# A nanobody against ribosomal protein bS6

The starting design is a nanobody that lies across a helix and the adjoining strand of small ribosomal subunit protein bS6 from Verrucomicrobiota. All structures here are computed, and every binding outcome is inferred from them without measurement.

Target sequence: MKRYEGLFILNGSITKEDTIKEVIEKITQEIIAVGGRVETIQKMDKRPFARVANKKHTSGYYVNFVFECQPTVLANLRNKFAFDEQIFRIIFTCASKKSLAVANEEKQKQ

Starting nanobody, numbered sequentially along the chain: QVQLQESGGGLVQPGGSLRLSCAASGSVSRILGLGWYRQAPGKQREQVATINKRDSPYYADSVKGRFTISRDNAKNTVYLQMNSLKPEDTAVYYCNAWLRKNEYRVEESWGQGTQVTVSS

Predicted complex (target, then binder):
């Protein structure tokens, strides 16, 4: 088991709180389905994307999951959302137990 | 609050079978997933199998093909069918539940554990 941060960037059309809650539940269930253990969930404010690959997707809500899973299942987890119209982008990084801010700085340099 | 009660542990010969049960009670609507973990003496607790609300199972590599997790939603009970048991499977087996604490927080509940001993 290894600890990860998963940043899920929701489709910009998703603005209703009830829809965001449903997407969070769906992500939680898929993490459990691959043998993962969810530690924390944090919904962030709607944010402009740092790089815009498609001008139709310039912003969206960010939801951050801290979870544990086997490294070998991350591809399976990403694939489960590959055709999910509600999720625009997923970024997985390694996390430590120290803090999320420290873990993010370390992982982004790798 | 969710309480978990395990049963079905015992002594069995290598190659034998056991079925563990874990009954959940209390605020069972909060349950996001259920699972079995085990801890052998002197070892870290390890995941054995989990099942989500949609009955999608996950198995550790060491038990794939031998163990089956299932649930009965009407009884709020999760089962672990353990076949072809090996001495390496000797451990205390714990039931675990992932619980929704609020919209954005999760927490865990654990059973007391049940002993499984595989010995000739």
């Amino acid at each position: 088991m290894k600890r990860y941060e998963g940043l899920f960037i929701l489709n910009g059309s998703i603005t209703k709180e009830d829809t965001i809650k449903e997407v969070i539940e769906k992500i939680t269930q898929e993490i459990i389905a691959v043998g993962g253990r969810v530690e924390t969930i944090q919904k962030m404010d709607k944010r402009p994307f740092a790089r815009v690959a498609n001008k139709k997707h310039t912003s969206g809500y960010y939801v951050n999951f801290v979870f544990e899973c086997q490294p070998t299942v991350l591809a399976n987890l990403r694939n489960k959302f590959a055709f999910d119209e509600q999720i625009f982008r997923i970024i997985f990084t390694c996390a430590s137990k120290k803090s999320l801010a420290v873990a993010n700085e370390e992982k982004q340099k790798q | 609050q969710v309480q978990l009660q395990e049963s079905g542990g015992g002594l069995v010969q290598p190659g034998g079978s056991l079925r563990l049960s874990c009954a959940a009670s209390g605020s069972v609507s909060r349950i996001l997933g259920l699972g079995w973990y085990r801890q052998a003496p002197g070892k870290q607790r390890e995941q054995v199998a989990t099942i989500n609300k949609r009955d999608s199972p996950y198995y550790a590599d060491s038990v794939k093909g031998r163990f089956t997790i299932s649930r009965d939603n009407a009884k709020n009970t999760v089962y672990l069918q353990m076949n072809s048991l090996k001495p390496e499977d000797t451990a205390v087996y714990y039931c675990n539940a992932w619980l929704r604490k609020n919209e954005y927080r999760v927490e865990e509940s654990w059973g007391q554990g049940t002993q499984v001993t595989v010995s000739s």

The binder's Leu32 in CDR1 and Thr50, Asn52 and Lys53 in CDR2 hydrogen-bond to the target helix at Gln29 and Ile32. Its Tyr58 and framework Gln47 cover the turn at target Gly35. CDR3 follows the strand from target Arg37 to Lys43. Salt bridges join binder Lys53 and Arg100 to Glu25, Glu103 to Lys21, and Glu108 to Arg37.

Each variant is built on the current lead, initially this design, and compared with it.

## Tyr104Trp

Tyr104Trp in CDR3 leaves predicted affinity about the same. Both rings rest against target Ile24 and Lys43. Tryptophan loses the tyrosine's hydrogen bond to Glu17 but pairs its backbone with Ile41, while binder Val106 loses contact with target Glu39. These changes may cancel, and the lead keeps tyrosine.

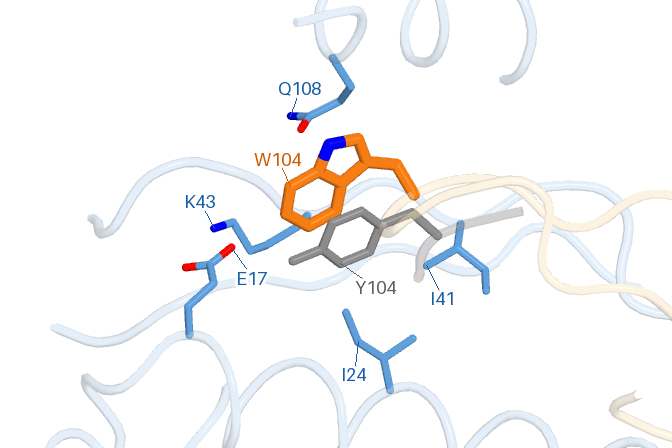
Tyr104Trp near Glu17, Ile24, Ile41 and Lys43, with the old side chain gray, the new one orange and target residues blue. The close-ups each come from a single predicted structure, whose polar contacts are dashed; the description keeps to bonds found in a majority of the models.

## Tyr58Gly and Glu103Asp

With Tyr58Gly in CDR2 and Glu103Asp in CDR3, predicted affinity is far lower. No reliable binding arrangement emerges. Glycine removes the ring covering target Val34 and Gly35, and aspartate shortens the side chain that reaches Lys21. Either could be responsible, and neither is kept.

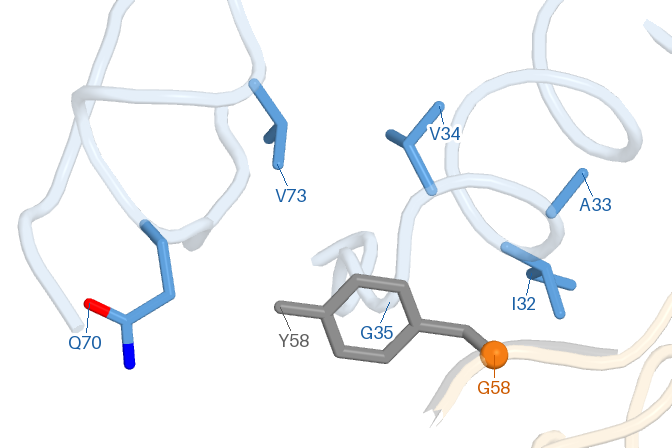
Tyr58Gly near target Val34 and Gly35, with the variant laid onto the earlier design's pose.

## Tyr58Val and Tyr104Phe

Pairing Tyr58Val with Tyr104Phe gives much lower predicted affinity. The complex cannot be modelled with confidence. Valine offers less surface to target Val34 and Gly35, and phenylalanine lacks the hydroxyl that bonds to Glu17. Both variants lacking Tyr58 fare badly, which hints that its ring matters, though neither isolates it. The lead is unchanged.

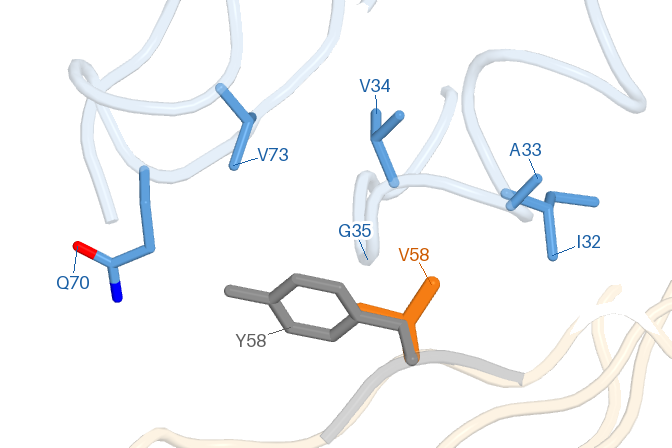
Tyr58Val near target Val34 and Gly35, with the variant superimposed on the earlier design's pose.

## Ile51Met

Predicted affinity is far lower for Ile51Met in CDR2. Isoleucine only grazes target Ile32, so contacts do not explain why the pose becomes uncertain. Its branched side chain may brace the neighboring Thr50 and Asn52. Isoleucine stays.

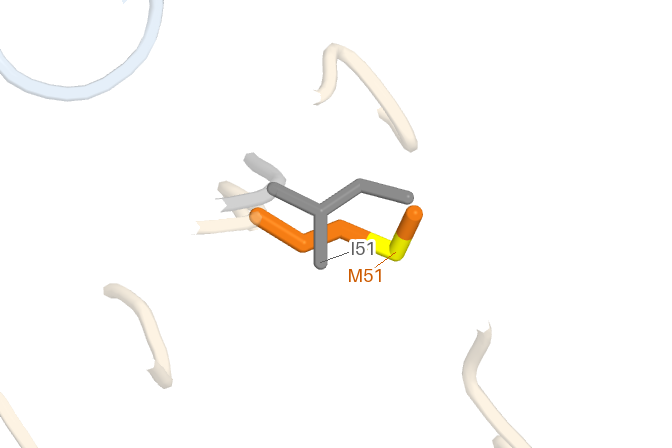
Ile51Met, with no target residue close enough to draw.

## Pro57Ile

Pro57Ile, also in CDR2, sharply lowers predicted affinity. Proline makes only glancing contact with target Ala33, yet the variant has no dependable pose. The ring may restrain the backbone leading into binder Tyr58. Proline is retained.

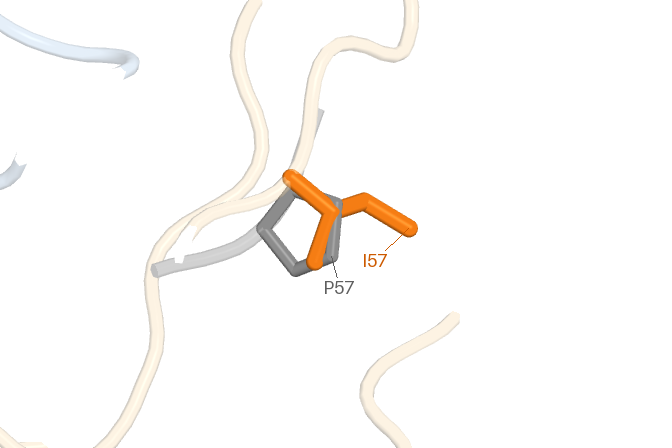
Pro57Ile, with no target residue within drawing range.

## Trp98Phe

With Trp98Phe in CDR3, predicted affinity is higher. Tryptophan lies against target Ile32, Arg37 and Val38, whereas phenylalanine keeps Ile32 and Arg37 and gives up Val38. A smaller ring may fit more easily where helix meets strand, even with less contact. This variant becomes the current lead.

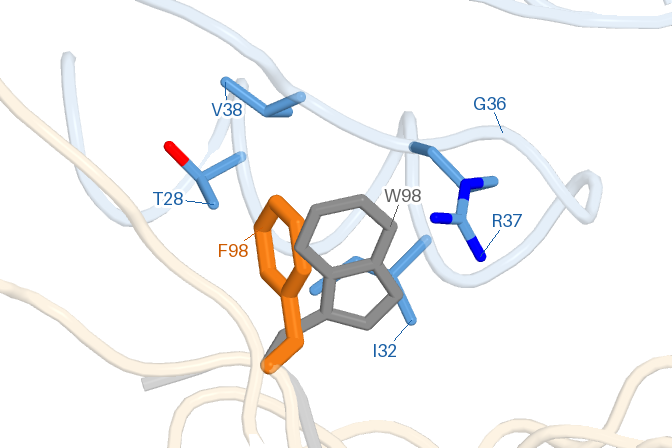
Trp98Phe beside target Ile32, Arg37 and Val38.

## Arg100Trp

Arg100Trp in CDR3 makes little difference to predicted affinity. The salt bridge to target Glu25 gives way to packing against Ile24, Glu25 and Ile41, and binder Leu32 also meets Glu25. Binder Gln47, however, leaves Gly35, and Tyr104 loses a backbone bond to Ile41 present in the current lead. The gains appear to offset the losses, and arginine remains.

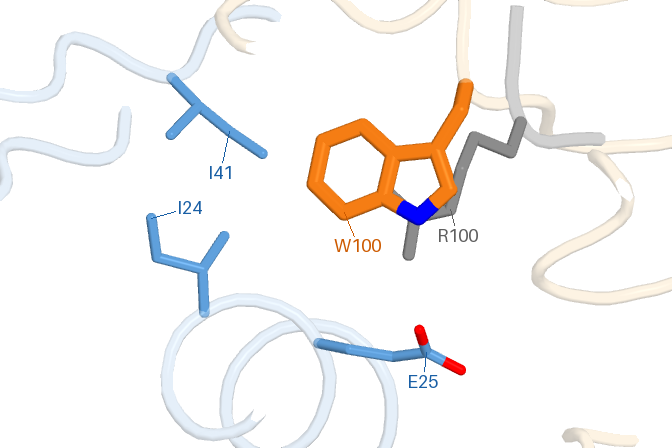
Arg100Trp among target Ile24, Glu25 and Ile41.

## Ser56Gly

For Ser56Gly in CDR2, predicted affinity is much lower. Serine merely brushes target Ala33, too little contact to explain the absence of a convincing pose. Glycine's backbone freedom may loosen the loop. The mutation is discarded.

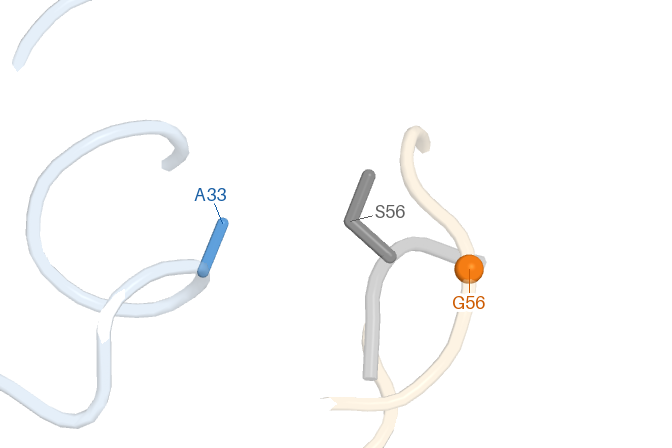
Ser56Gly next to target Ala33.

## Ser56Trp

Ser56Trp yields lower predicted affinity. The indole extends serine's faint contact into packing against target Glu30 and Ala33, but binder Gln47 no longer rests on Gly35. Bulk here may disturb the seating nearby. Serine outperforms both a smaller and a larger residue, and stays.

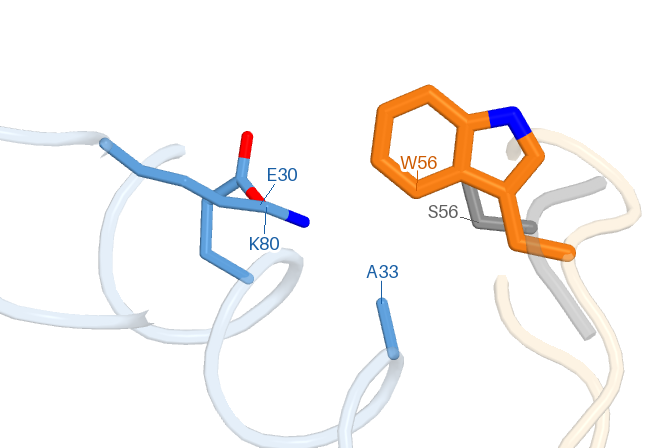
Ser56Trp near target Glu30 and Ala33.

## Lys53Tyr

Predicted affinity is lower with Lys53Tyr in CDR2. Tyrosine preserves the packing and backbone hydrogen bond at target Gln29, but replaces the salt bridge to Glu25 with a neutral hydrogen bond and ring contact. A rigid aromatic group may suit this polar helix face less well than flexible lysine, which the lead keeps.

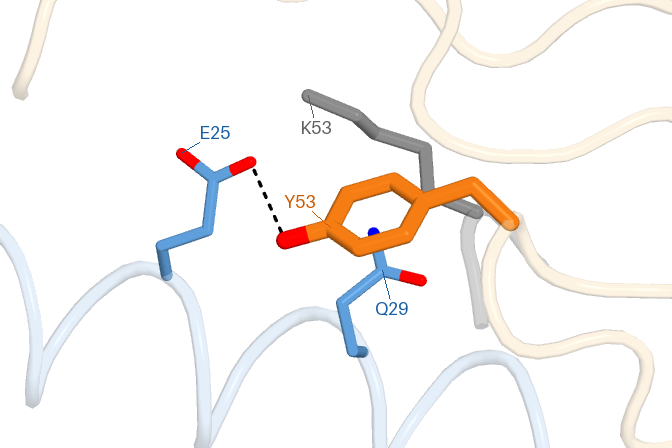
Lys53Tyr facing target Glu25 and Gln29.

## Tyr104Asn

Tyr104Asn raises predicted affinity. The bond to target Glu17 and the packing on Ile24, Ile41 and Lys43 disappear. Asparagine keeps the backbone pairing with Ile41 and adds a side-chain hydrogen bond to that residue's backbone. Binder Val106 now pairs its backbone with target Glu39, and Glu103 switches its salt bridge from Lys21 to Lys43.

A small polar residue seems to let CDR3 align with the strand's edge, as in a beta sheet. This variant takes over as the current lead.

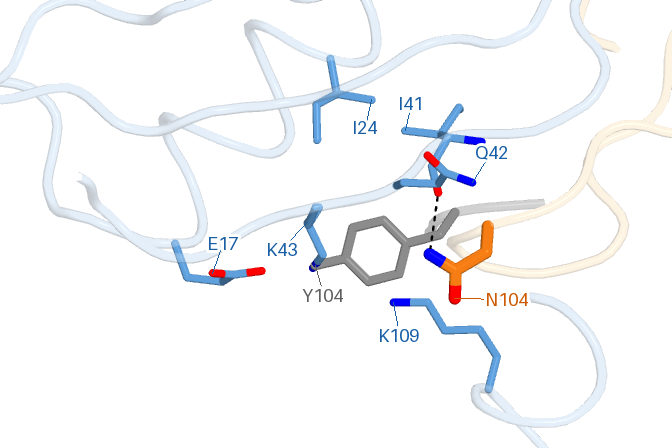
Tyr104Asn near target Glu17, Ile24, Ile41 and Lys43.

## Phe98Gln and Arg100Trp

Together, Phe98Gln and Arg100Trp give higher predicted affinity. Glutamine retains the packing on target Ile32 and Arg37, and hydrogen-bonds to the backbone of Gly36 and Val38, which a phenyl ring cannot do. Tryptophan exchanges the Glu25 salt bridge for a hydrogen bond and leans on Ile41. Binder Leu32 gains contact with target Thr28.

Arg100Trp alone was neutral in an earlier lead, but glutamine is never tested alone, so the gain belongs to the pair. Both are carried forward.

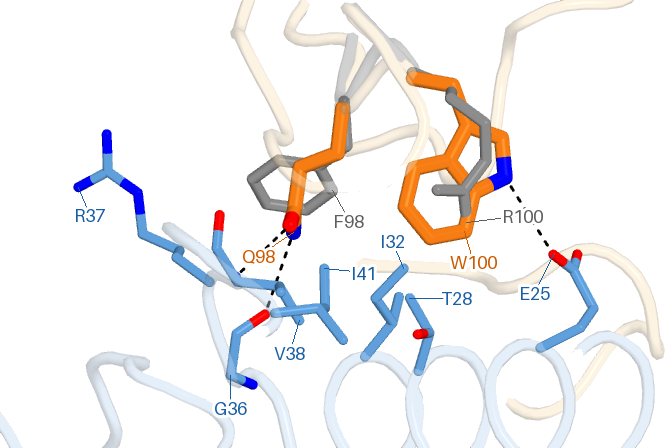
Phe98Gln and Arg100Trp with target Glu25, Ile32, Gly36, Arg37, Val38 and Ile41.

## Gly33Arg

Gly33Arg in CDR1 makes predicted affinity far lower. Arginine presses on target Ile32, which glycine only skims, but binder Gln98 loses its own contact there and Gln47 detaches from Gly35. The long side chain probably crowds a space that Ile32 needs. Glycine is kept.

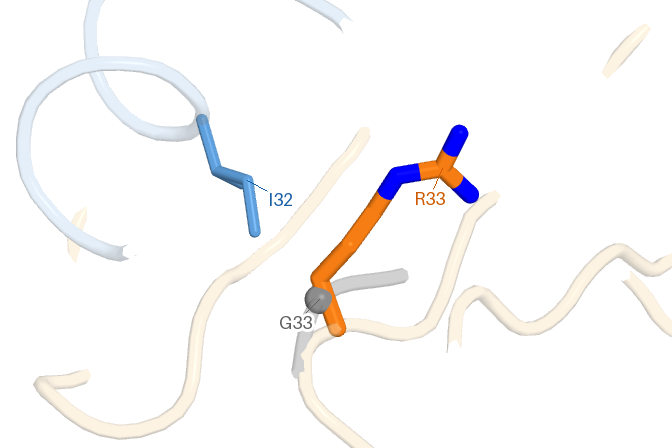
Gly33Arg against target Ile32.

## Asp55Gly

Predicted affinity is essentially unchanged by Asp55Gly in CDR2. Neither residue makes lasting contact with the target, and the loop apparently tolerates glycine here better than at position 56. The lead retains aspartate.

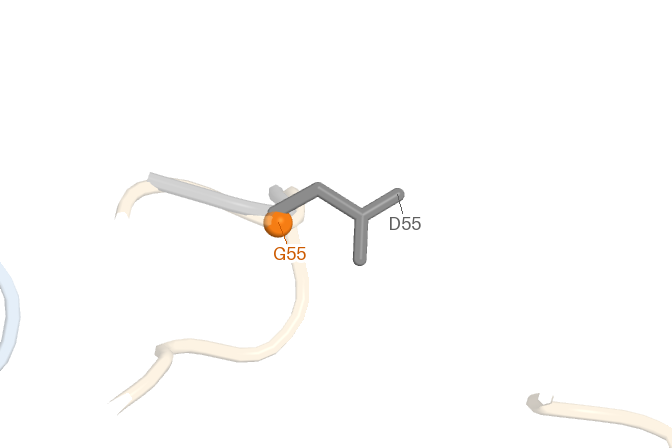
Asp55Gly, with no target residue near enough to show.

## Gly33Trp and Asn104Tyr

The combination of Gly33Trp and Asn104Tyr has lower predicted affinity. The binder shifts, with tryptophan lying on target Thr28, Gln29 and Ile32 and tyrosine's backbone bonding to Gln42 and Lys43 instead of Ile41. Binder Leu32 leaves Thr28 and Gln29, while Gln47 moves its hydrogen bond from Gly35 to Ile32. New packing by binder Tyr37 and Tyr58 apparently does not compensate. Either mutation could contribute, and both are set aside.

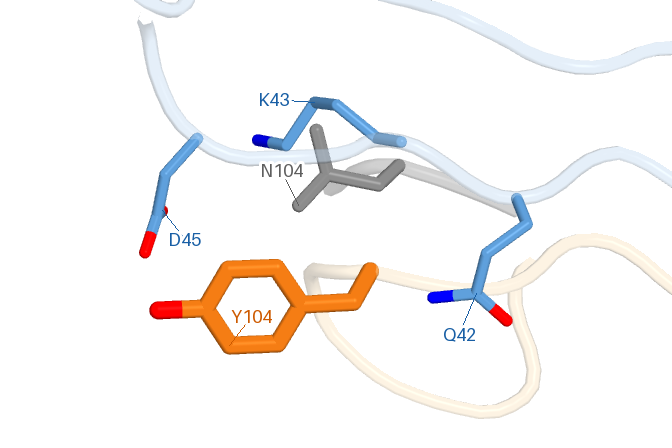
Asn104Tyr near target Gln42, Lys43 and Asp45, with the old binder laid onto the new pose.

## Asn52Leu and Val106Gln

Asn52Leu in CDR2 with Val106Gln in CDR3 leaves predicted affinity much lower. No trustworthy pose is found. Leucine cannot reproduce asparagine's hydrogen bond to the backbone of target Gln29. Glutamine replaces a nonpolar, strand-favoring valine that sits against Val38 and pairs with Glu39. Their effects cannot be separated, and the lead stands.

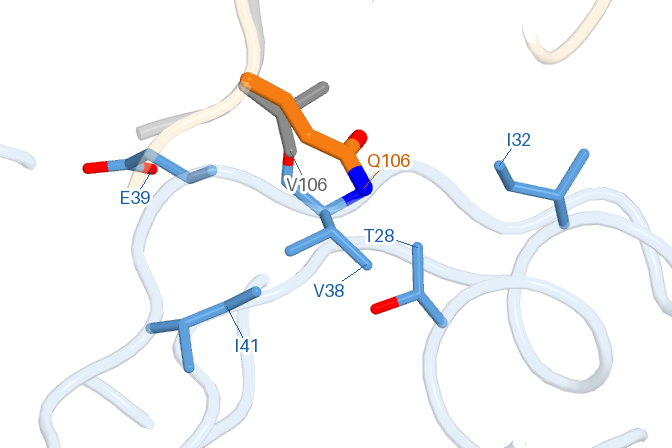
Val106Gln near target Ile32, Val38, Glu39 and Ile41.

## Lys53Ile and Arg105Asn

With Lys53Ile in CDR2 and Arg105Asn in CDR3, predicted affinity holds roughly level. Isoleucine loses the salt bridge to target Glu25 but keeps the Gln29 contacts, and binder Asn52 and Arg54 also settle against Gln29. Asparagine only grazes Glu39 and Thr40, where arginine packs against Thr40. The salt bridge thus looks dispensable in this setting, so its loss may not fully explain Lys53Tyr. Neither mutation is adopted.

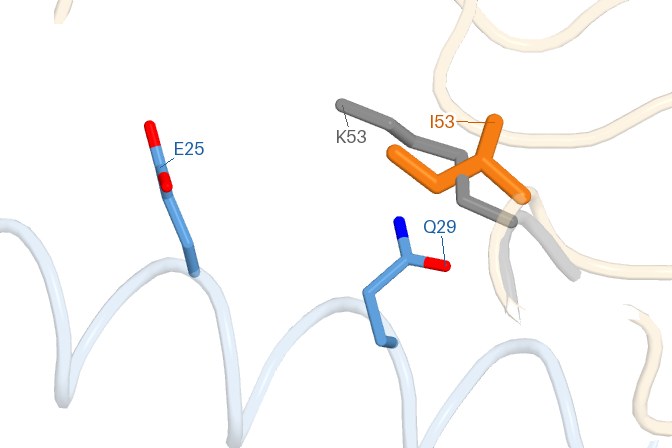
Lys53Ile beside target Glu25 and Gln29.

## Val28Thr

Val28Thr in CDR1 has no clear effect on predicted affinity. These similarly shaped residues both lack steady target contact, and binder Asn52 gains packing on target Gln29 without evident benefit. Valine stays.

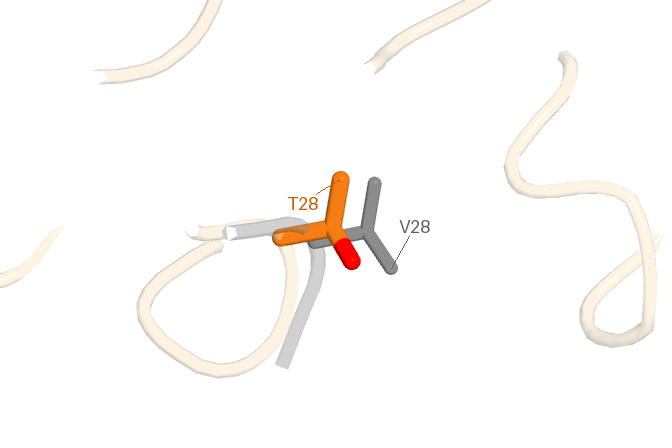
Val28Thr, with no target residue close enough to appear.

## What bS6 wants from a binder

The best design carries Trp98Gln, Arg100Trp and Tyr104Asn relative to the start. Its predicted affinity is far higher, and its interface is modelled with confidence.

Final nanobody: QVQLQESGGGLVQPGGSLRLSCAASGSVSRILGLGWYRQAPGKQREQVATINKRDSPYYADSVKGRFTISRDNAKNTVYLQMNSLKPEDTAVYYCNAQLWKNENRVEESWGQGTQVTVSS

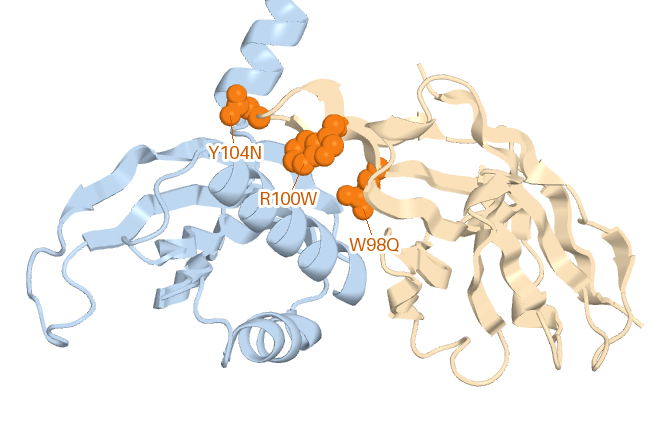
The final complex, with the target pale blue, the binder pale orange and side chains that differ from the start as orange spheres.

Along the target strand, the predictions favor hydrogen bonds to the backbone. Small, polar Asn104 engages target Ile41, while Val106 pairs with Glu39 and covers Val38. Gln98, bonding to Gly36 and Val38, is favored together with Trp100, which combines packing on Ile41 with a bond to Glu25. Binder Glu103 and Glu108 complement target Lys43 and Arg37.

At the helix, the predictions favor keeping the original arrangement. Binder Leu32, Thr50, Asn52 and Lys53 hydrogen-bond to target Gln29 and Ile32, with Lys53 and Arg54 meeting Glu25 and Glu30. Gln47 and the ring of Tyr58 cover the turn at Gly35, and Gly33 appears to leave room for Ile32.

The predictions argue against bulk at binder positions 33 and 56, tyrosine at 53 and a return to a ring at 104. They also favor preserving Ile51, Ser56 and Pro57, which may shape CDR2 despite scarcely meeting the target. On this surface, fit and backbone pairing appear to count for more than added contact area.